# Fitting a nanobody to the helices of a DUF4143 domain

The surface this nanobody covers is built mainly from two helical stretches, one near the target's N-terminus and one at its C-terminal end. It is largely hydrophobic, with charged side chains along its edges. The target is a DUF4143 domain-containing protein from Methanomicrobia.

Target sequence: MDTGLRNVVSFKFSEDIGRAIENLVFIELKRRSSQTEIYYWKNRGEVDFVIKNGMKVEELIQVCYSINEETEKREVRALVAALDEFGLVEGLIITDDIEREEEIGGRRIVFMPLWKWLLEAP

Starting nanobody: EVQLVESGGGLVQPGGSLRLSCAASGRDFDLLVMGWYRQAPGKGRELVAGILVIIDQAGYADSVKGRFTISRDNAKNTLYLQMNSLRPEDTAVYYCAFLTRVYGGGGYPGLDYWGQGTLVTVSS

The predicted pose of the binder on its target:
């Protein structure tokens, strides 16, 4: 069975701002727990980070730093599809400065600014 | 080992200004994120402002937006917090913290580097 999971590998310096931000998120996730497995999901959409602890998927995280109406719809749809796939009820979208929560299809979508996510303890 | 030293606190009247500094000593690091926190009497420590080195962009808590400015100098390893239009509710001990690329140490390495804090008192 193809779950759409893809391995996320080690960080390298990049001049691409989007990749640099994703690498920063990856480094922070590894700092929070060295035992977590981190994957990329590509199936009915794309989700940047899938956090797996043992055999269980525990978190889904999108990185959408420059969010607008068009990117928000795409990123949210992909996140909801992945939440459905893994049976989760909450997902995270990391943004540049938007902080809010929305309920979409019975799922809680949390938008959190990157600076706050990085600097607040889990 | 990194040592963080905050300075610039003091007693100031409402509406006044202060500039806090945070000097990091030790070897150079790949600094990723730097932040200012504060702890008022009887309250928990709260995040005030942060700066993302990679994209040179700052974020602020709603309570300080428009009044506080976080910055760093080109020499790196020195962080500033310019505090304008100070209010009595800004009274707190202010701490700086660095999130670095150094993997390991405590479970949250960037927050394991805290200074002793610098007291800001805003009172008439």
């Amino acid at each position: 069975m193809d779950t759409g999971l893809r391995n996320v590998v080690s960080f390298k310096f990049s001049e691409d701002i989007g990749r640099a931000i994703e690498n920063l998120v990856f480094i922070e996730l590894k700092r929070r727990s060295s035992q977590t497995e981190i994957y990329y999901w590509k199936n009915r959409g794309e989700v940047d980070f899938v956090i797996k602890n043992g055999m269980k998927v525990e978190e889904l995280i999108q990185v959408c730093y420059s969010i607008n109406e068009e990117t928000e719809k795409r990123e949210v749809r992909a996140l909801v599809a992945a939440l459905d796939e893994f049976g989760l009820v909450e997902g995270l979208i990391i943004t540049d400065d938007i902080e809010r929560e929305e309920e979409i299809g019975g799922r809680r979508i949390v938008f959190m600014p990157l600076w706050k996510w990085l600097l607040e303890a889990p | 080992e990194v040592q963080l030293v905050e300075s610039g606190g003091g007693l100031v009247q409402p509406g006044g200004s202060l500039r806090l500094s945070c000097a990091a000593s030790g070897r150079d690091f790949d600094l990723l994120v730097m932040g200012w926190y504060r702890q008022a009497p009887g309250k928990g420590r709260e995040l005030v402002a942060g700066i993302l080195v990679i994209i040179d962009q700052a974020g602020y808590a709603d309570s300080v937006k428009g009044r506080f400015t976080i910055s760093r100098d080109n020499a790196k390893n020195t962080l500033y917090l310019q505090m304008n239009s100070l209010r009595p509710e800004d009274t707190a001990v202010y701490y700086c913290a660095f999130l670095t690329r150094v993997y390991g140490g405590g479970g949250y390495p960037g927050l394991d580097y805290w200074g002793q804090g610098t007291l800001v008192t805003v009172s008439s």

Residues are numbered sequentially along each chain, without an antibody numbering scheme. All the structures and binding effects here come from computer prediction, and none from laboratory measurement.

At the start, the binder's V33, Y37 and L47 gather around target L119, and Y37 hydrogen bonds to its backbone. Binder L52 rests on target L114 and W115. On the N-terminal stretch, binder L32 and I54 meet target L24, while L99 and P109 meet target R31. Each design adds several mutations to the current lead, the best design so far.

## 1. P109D, G110L, D112F

For the variant with P109D, G110L and D112F, the predicted strength of binding grows. In CDR3, neither G110 nor D112 holds a steady contact beforehand. Now L110 lies against target I27 and R31, and F112 reaches target R31, L119 and P122. D109 gives up the proline's contact with R31, while the binder's framework W114 picks up target P122.

Arginine has a long hydrocarbon stem that can support a leucine or an aromatic ring, so added nonpolar contact is a plausible source of the gain. All three mutations carry forward.

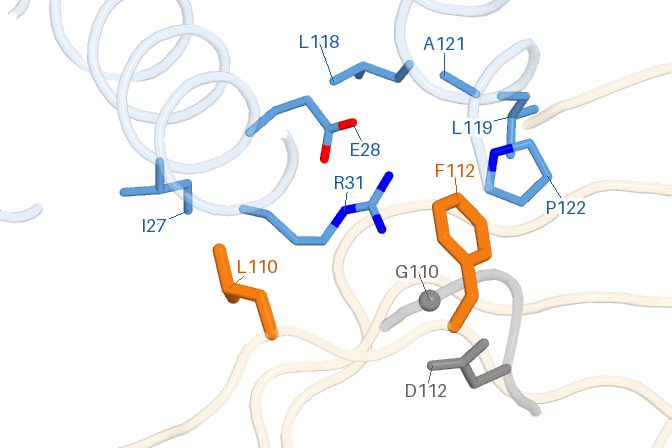
D112F and G110L near target I27, R31, L119 and P122, with old side chains in gray, new ones in orange and target residues in blue. Dashes in these pictures mark polar contacts in a single prediction; the description keeps to bonds found in a majority of the models.

## 2. L32K, V33A, Q57H

Together, L32K, V33A and Q57H are predicted to favor complex formation. In CDR1, K32 keeps the leucine's contact with target L24, and the smaller A33 keeps L119 but releases L118. In CDR2, H57 loses the glutamine's hydrogen bond to target Y65 and only grazes the surface.

Elsewhere, binder L99 gains target L118 and L110 gains E28, though I55 leaves I17. Trimming position 33 may let CDR3 settle closer, but its effect is not isolated. This becomes the current lead.

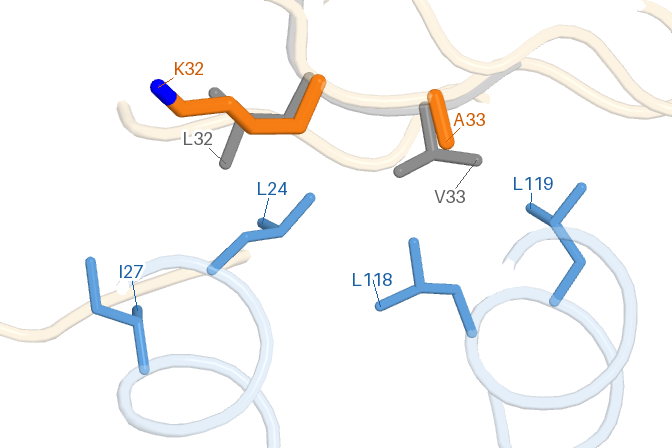
V33A and L32K beside target L24, I27, L118 and L119.

## 3. G35K, L99D, L110Y, L111E

The modelled outcome of G35K, L99D, L110Y and L111E is a large loss of binding. No reliable pose emerges, so only the old contacts can guide us. Binder G35 sits at the edge of target L119, L99 rests on L118, and L110 covers I27, E28 and R31. Putting lysine and aspartate next to those target leucines could bury charges that would rather stay in water. The lead is unchanged.

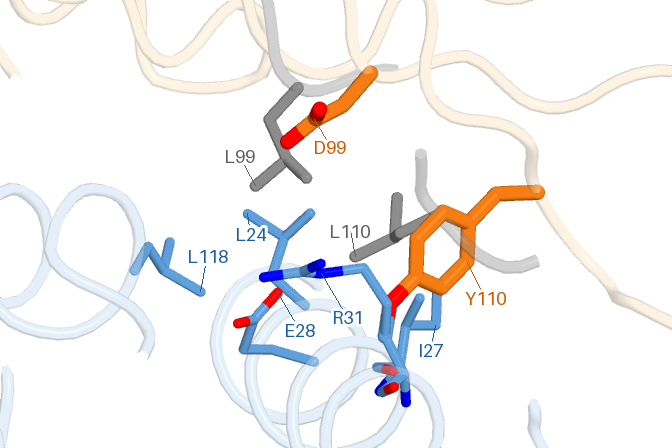
L110Y and L99D with target L24, I27, E28, R31 and L118.

## 4. L99G, R101G, F112Q

The computed verdict on L99G, R101G and F112Q is strongly detrimental. Binder L99 had covered target L118, R101 had brushed I27, and F112 had spanned R31, L119 and P122. None of the replacements holds a lasting contact. The nanobody shifts, pulling K32 off target L24 and A33 off L119. New CDR2 contacts apparently cannot make up for the missing hydrophobic side chains, and the variant is dropped.

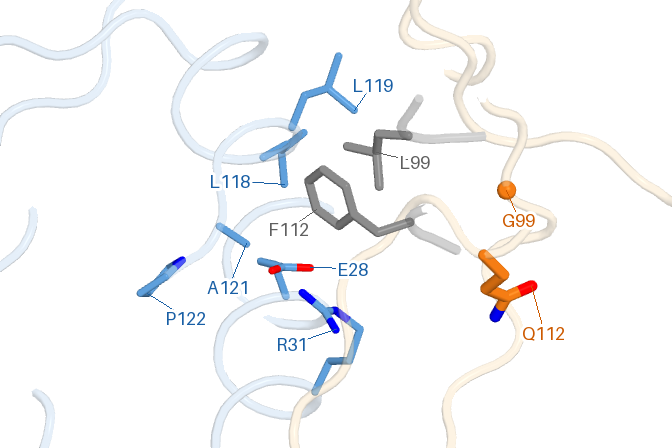
F112Q and L99G near target R31, L118, L119 and P122.

## 5. A33F, L111V, F112Y

Set A33F, L111V and F112Y against the current lead, and the lead has a wide advantage in predicted binding. The variant cannot be placed with any certainty. In the lead, binder L111 only skims target R31, and F112 lies on R31, L119 and P122, where tyrosine would offer a similar ring. A33 already touches target L119 with just a methyl group, so crowding by phenylalanine is a reasonable suspect.

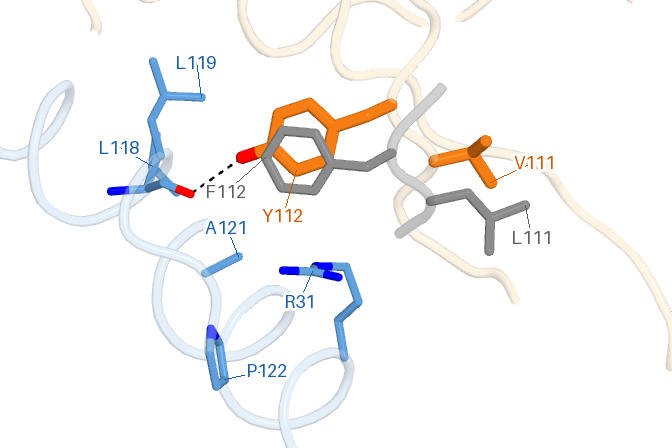
F112Y and L111V beside target R31, L118, L119 and P122.

## 6. I51V, L52G, L111P

With I51V, L52G and L111P, predicted binding shrinks sharply, and the model finds no dependable pose. Binder I51 and L111 are marginal at the interface, but L52 lies against target L114 and W115. Glycine removes that hydrophobic cover, and proline may also distort CDR3. The lead stays.

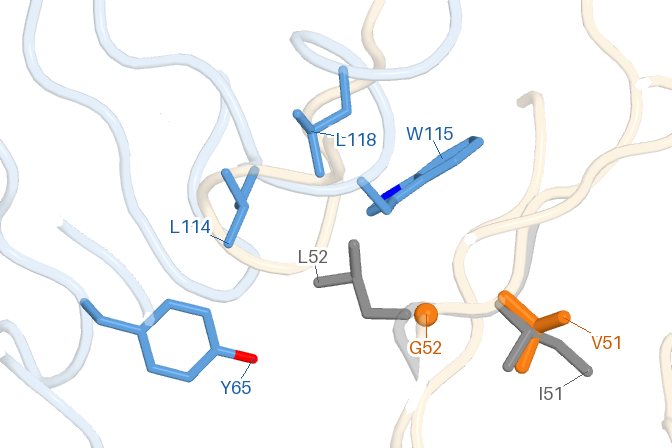
L52G and I51V, laid onto the lead's pose, near target Y65, L114, W115 and L118.

## 7. I55T, G104V, L111W, F112Y

The combination of I55T, G104V, L111W and F112Y likely favors complex formation, according to the prediction. Binder Y112 keeps the ring contacts with target R31, L119 and P122, and adds a hydrogen bond to the backbone of L118. T55 leaves target Y65 and only brushes I17 and I21, while V104 and W111 have no steady partner.

Binder H57 now hydrogen bonds to the backbone of target D96 and rests against D97. L99 gains target L119, and L110 lets go of R31. The new hydrogen bonds may explain the gain, and F112Y now looks a less likely culprit in design 5. This is the new lead.

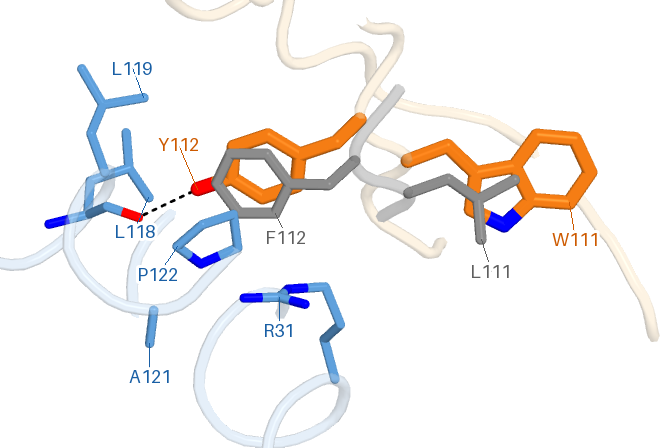
F112Y and L111W with target R31, L118, L119 and P122.

## 8. I54L, D109L, L110P, Y112S

I54L, D109L, L110P and Y112S bring a predicted loss of binding. Binder L54 extends its reach from target A20 to I17 and I21, but CDR3 gives up ground. L109 finds no partner, and P110 meets only target R31 where leucine had covered L24, I27 and E28. S112 merely grazes P122, without the tyrosine's hydrogen bond. Those losses seem to outweigh the gain in CDR2, and the lead stands.

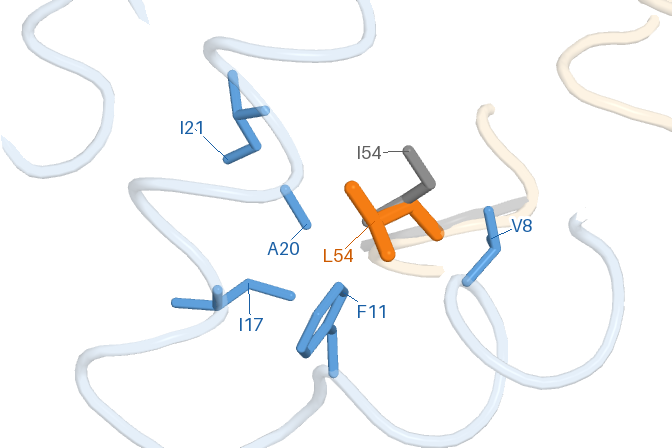
I54L, with the old binder laid onto the new pose, near target I17, A20 and I21.

## 9. G50R, L110D, Y112F

For G50R, L110D and Y112F, the model's verdict is highly detrimental, and no trustworthy pose results. Binder G50 lies close to target W115 and L119, where arginine may not fit. Aspartate at 110 would put a negative charge by target L24, I27 and the like-charged E28. Y112F removes the hydroxyl, but phenylalanine served in earlier leads, so it is the least likely cause. Nothing carries forward.

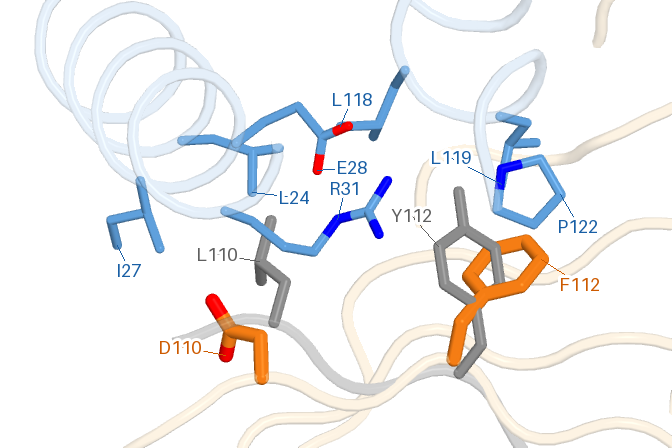
L110D and Y112F, laid onto the lead's pose, near target L24, I27, E28, L118 and L119.

## 10. G50Y, L99W, Y112I

Between the G50Y, L99W and Y112I variant and the current lead, predicted binding favors the lead by far. The variant's placement is too uncertain to read. Large rings replace binder G50, beside target W115, and L99, already against target L118 and L119. Isoleucine at 112 also cannot make the tyrosine's hydrogen bond. Hydrophobic character probably helps here only when the shape fits.

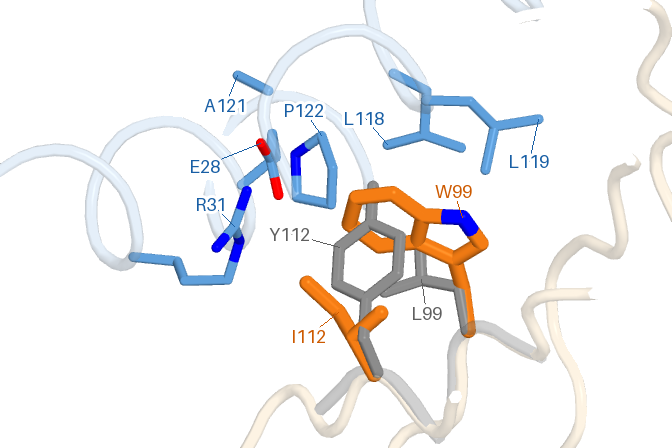
Y112I and L99W, laid onto the lead's pose, near target R31, L118, L119 and P122.

## 11. G35P, G59L, Y108V

For the G35P, G59L and Y108V variant, the computed strength of binding falls steeply. Binder P35 and L59 make fuller contact with target L119 and W115, respectively, than the glycines did, and V108 keeps I27. Binder H57 still hydrogen bonds to target D96, though no longer to its backbone, and loses D97, while L99 loses L119.

These contacts do not explain so large a drop. Replacing the glycines may strain the nanobody itself. The lead is kept.

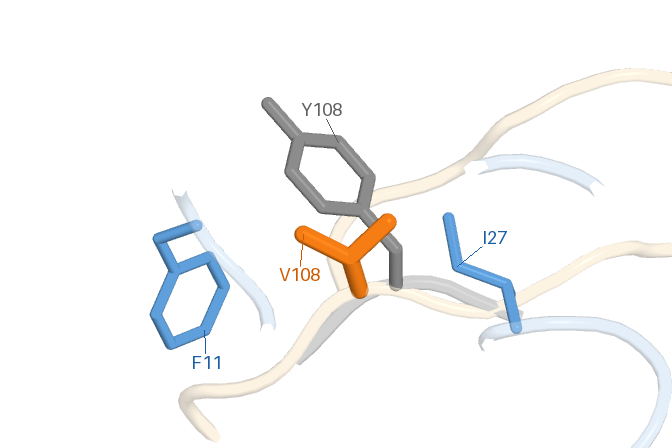
Y108V beside target F11 and I27.

## 12. I54F, G59D, D109V, L110K

I54F, G59D, D109V and L110K are expected to strongly disfavor complex formation. No credible pose is found. Binder I54 had rested on target A20, where a ring would need more room. D59 would bring a charge near target W115, and K110 would bring another to L24 and I27. Lysine might pair with target E28, but that prospect does not rescue this combination, which is set aside.

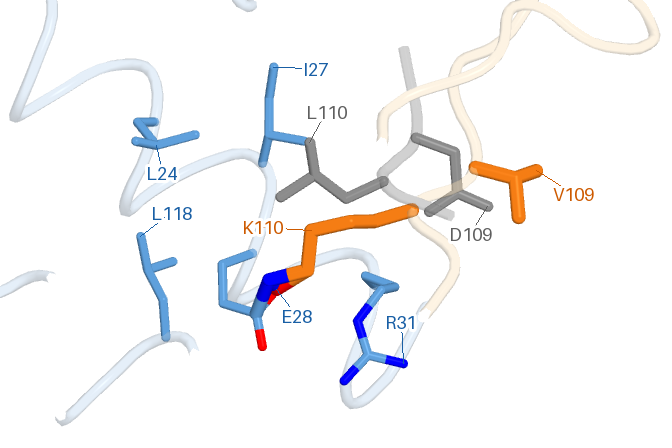
L110K and D109V with target L24, I27, E28 and R31.

## 13. I54M, L110I, Y112L

The predicted result of I54M, L110I and Y112L is weaker binding. Binder M54 adds target I17 and I21 to A20, and I110 keeps I27 and E28 while trading L24 for R31. L112 holds none of the tyrosine's contacts, and the binder's W114 loses target P122. As in design 8, broader contact at 54 seems unable to offset losing the ring at 112. The lead remains.

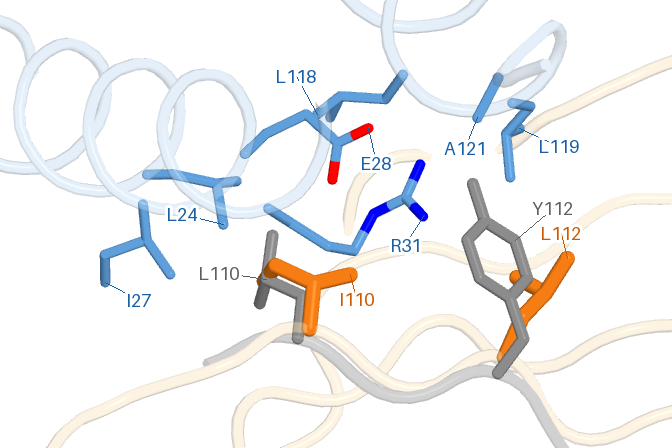
L110I and Y112L near target L24, I27, E28, R31 and L119.

## 14. M34Y, L52K, D109F

The prediction judges M34Y, L52K and D109F severely detrimental and yields no convincing pose. Binder M34 and D109 had only slight target contact, whereas L52K places a charge against target L114 and W115. Position 34 also usually points into a nanobody's core, where tyrosine could disturb the fold. None of these mutations is kept.

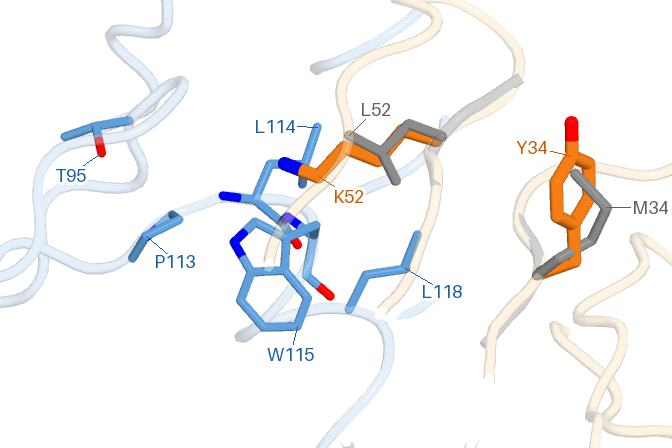
L52K and M34Y, laid onto the lead's pose, near target L114, W115 and L118.

## 15. M34R, T55R, Y108Q

M34R, T55R and Y108Q roughly tie with the current lead in predicted binding. Binder R55 replaces the threonine's faint contacts with a salt bridge to target D96 and a contact with Y65. Q108 keeps target I27, and R34, like methionine, only skims L119. Meanwhile, binder H57 loses its backbone hydrogen bond to D96 and I54 leaves A20. Gains and losses may cancel, and the lead keeps its place.

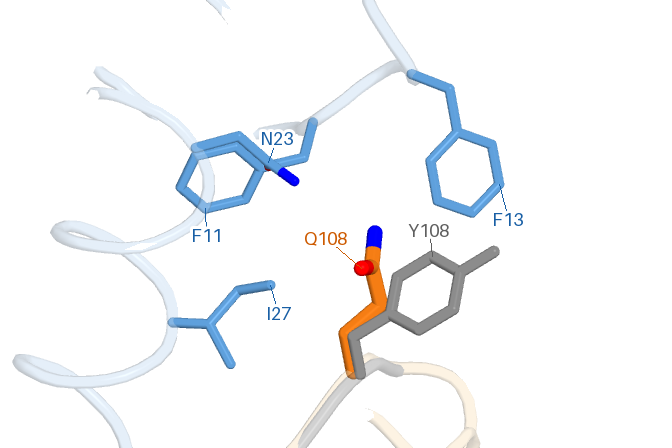
Y108Q beside target F11, F13, N23 and I27.

## 16. A33Y, M34V, L52V

With A33Y, M34V and L52V, modelled binding weakens greatly. Binder Y33 still meets target L119, V52 still meets L114 and W115, and V34 has no stable contact. However, binder Y37 and H57 lose their hydrogen bonds to the backbones of target L119 and D96, and L99 loses L118. A ring at 33 may wedge the surfaces apart, which would also fit design 5. The variant is discarded.

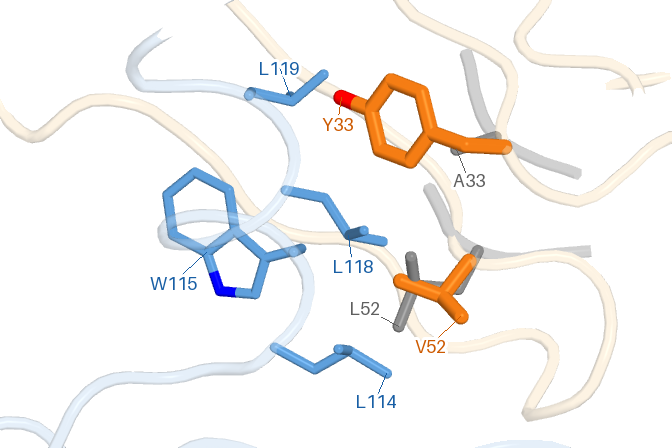
L52V and A33Y with target L114, W115, L118 and L119.

## What this target wants from a binder

The best overall is design 7, which includes the changes kept from designs 1 and 2. It is predicted to bind far better than the start, with a confidently modelled interface.

Final nanobody: EVQLVESGGGLVQPGGSLRLSCAASGRDFDLKAMGWYRQAPGKGRELVAGILVITDHAGYADSVKGRFTISRDNAKNTLYLQMNSLRPEDTAVYYCAFLTRVYVGGGYDLWYYWGQGTLVTVSS

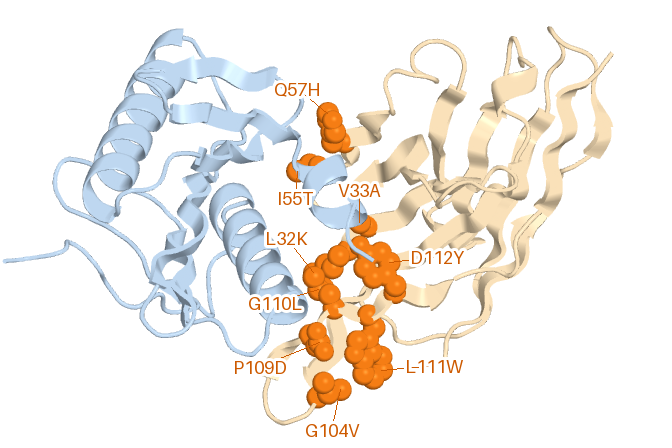
The whole final complex, with the target in pale blue, the binder in pale orange and side chains that differ from the start as orange spheres.

Because mutations always came in groups, each positional preference is an inference. The predictions favor a close hydrophobic fit around the target's C-terminal helix: a small side chain at binder position 33, leucine at 47, 52 and 99, and an aromatic ring at 112. Tyrosine at 112 can also bond to the target backbone, as the binder's Y37 does. Toward the N-terminus, they favor leucine at binder 110 against target L24, I27 and E28, supported by K32, I54, R101 and Y108. At the rim, binder H57 offers a polar partner for target D96.

The predictions favor keeping the binder's glycines at 35, 50 and 59. They argue against rings at 33, against charges at 52, 99 or 110, and against stripping the side chains from 52, 99 or 112.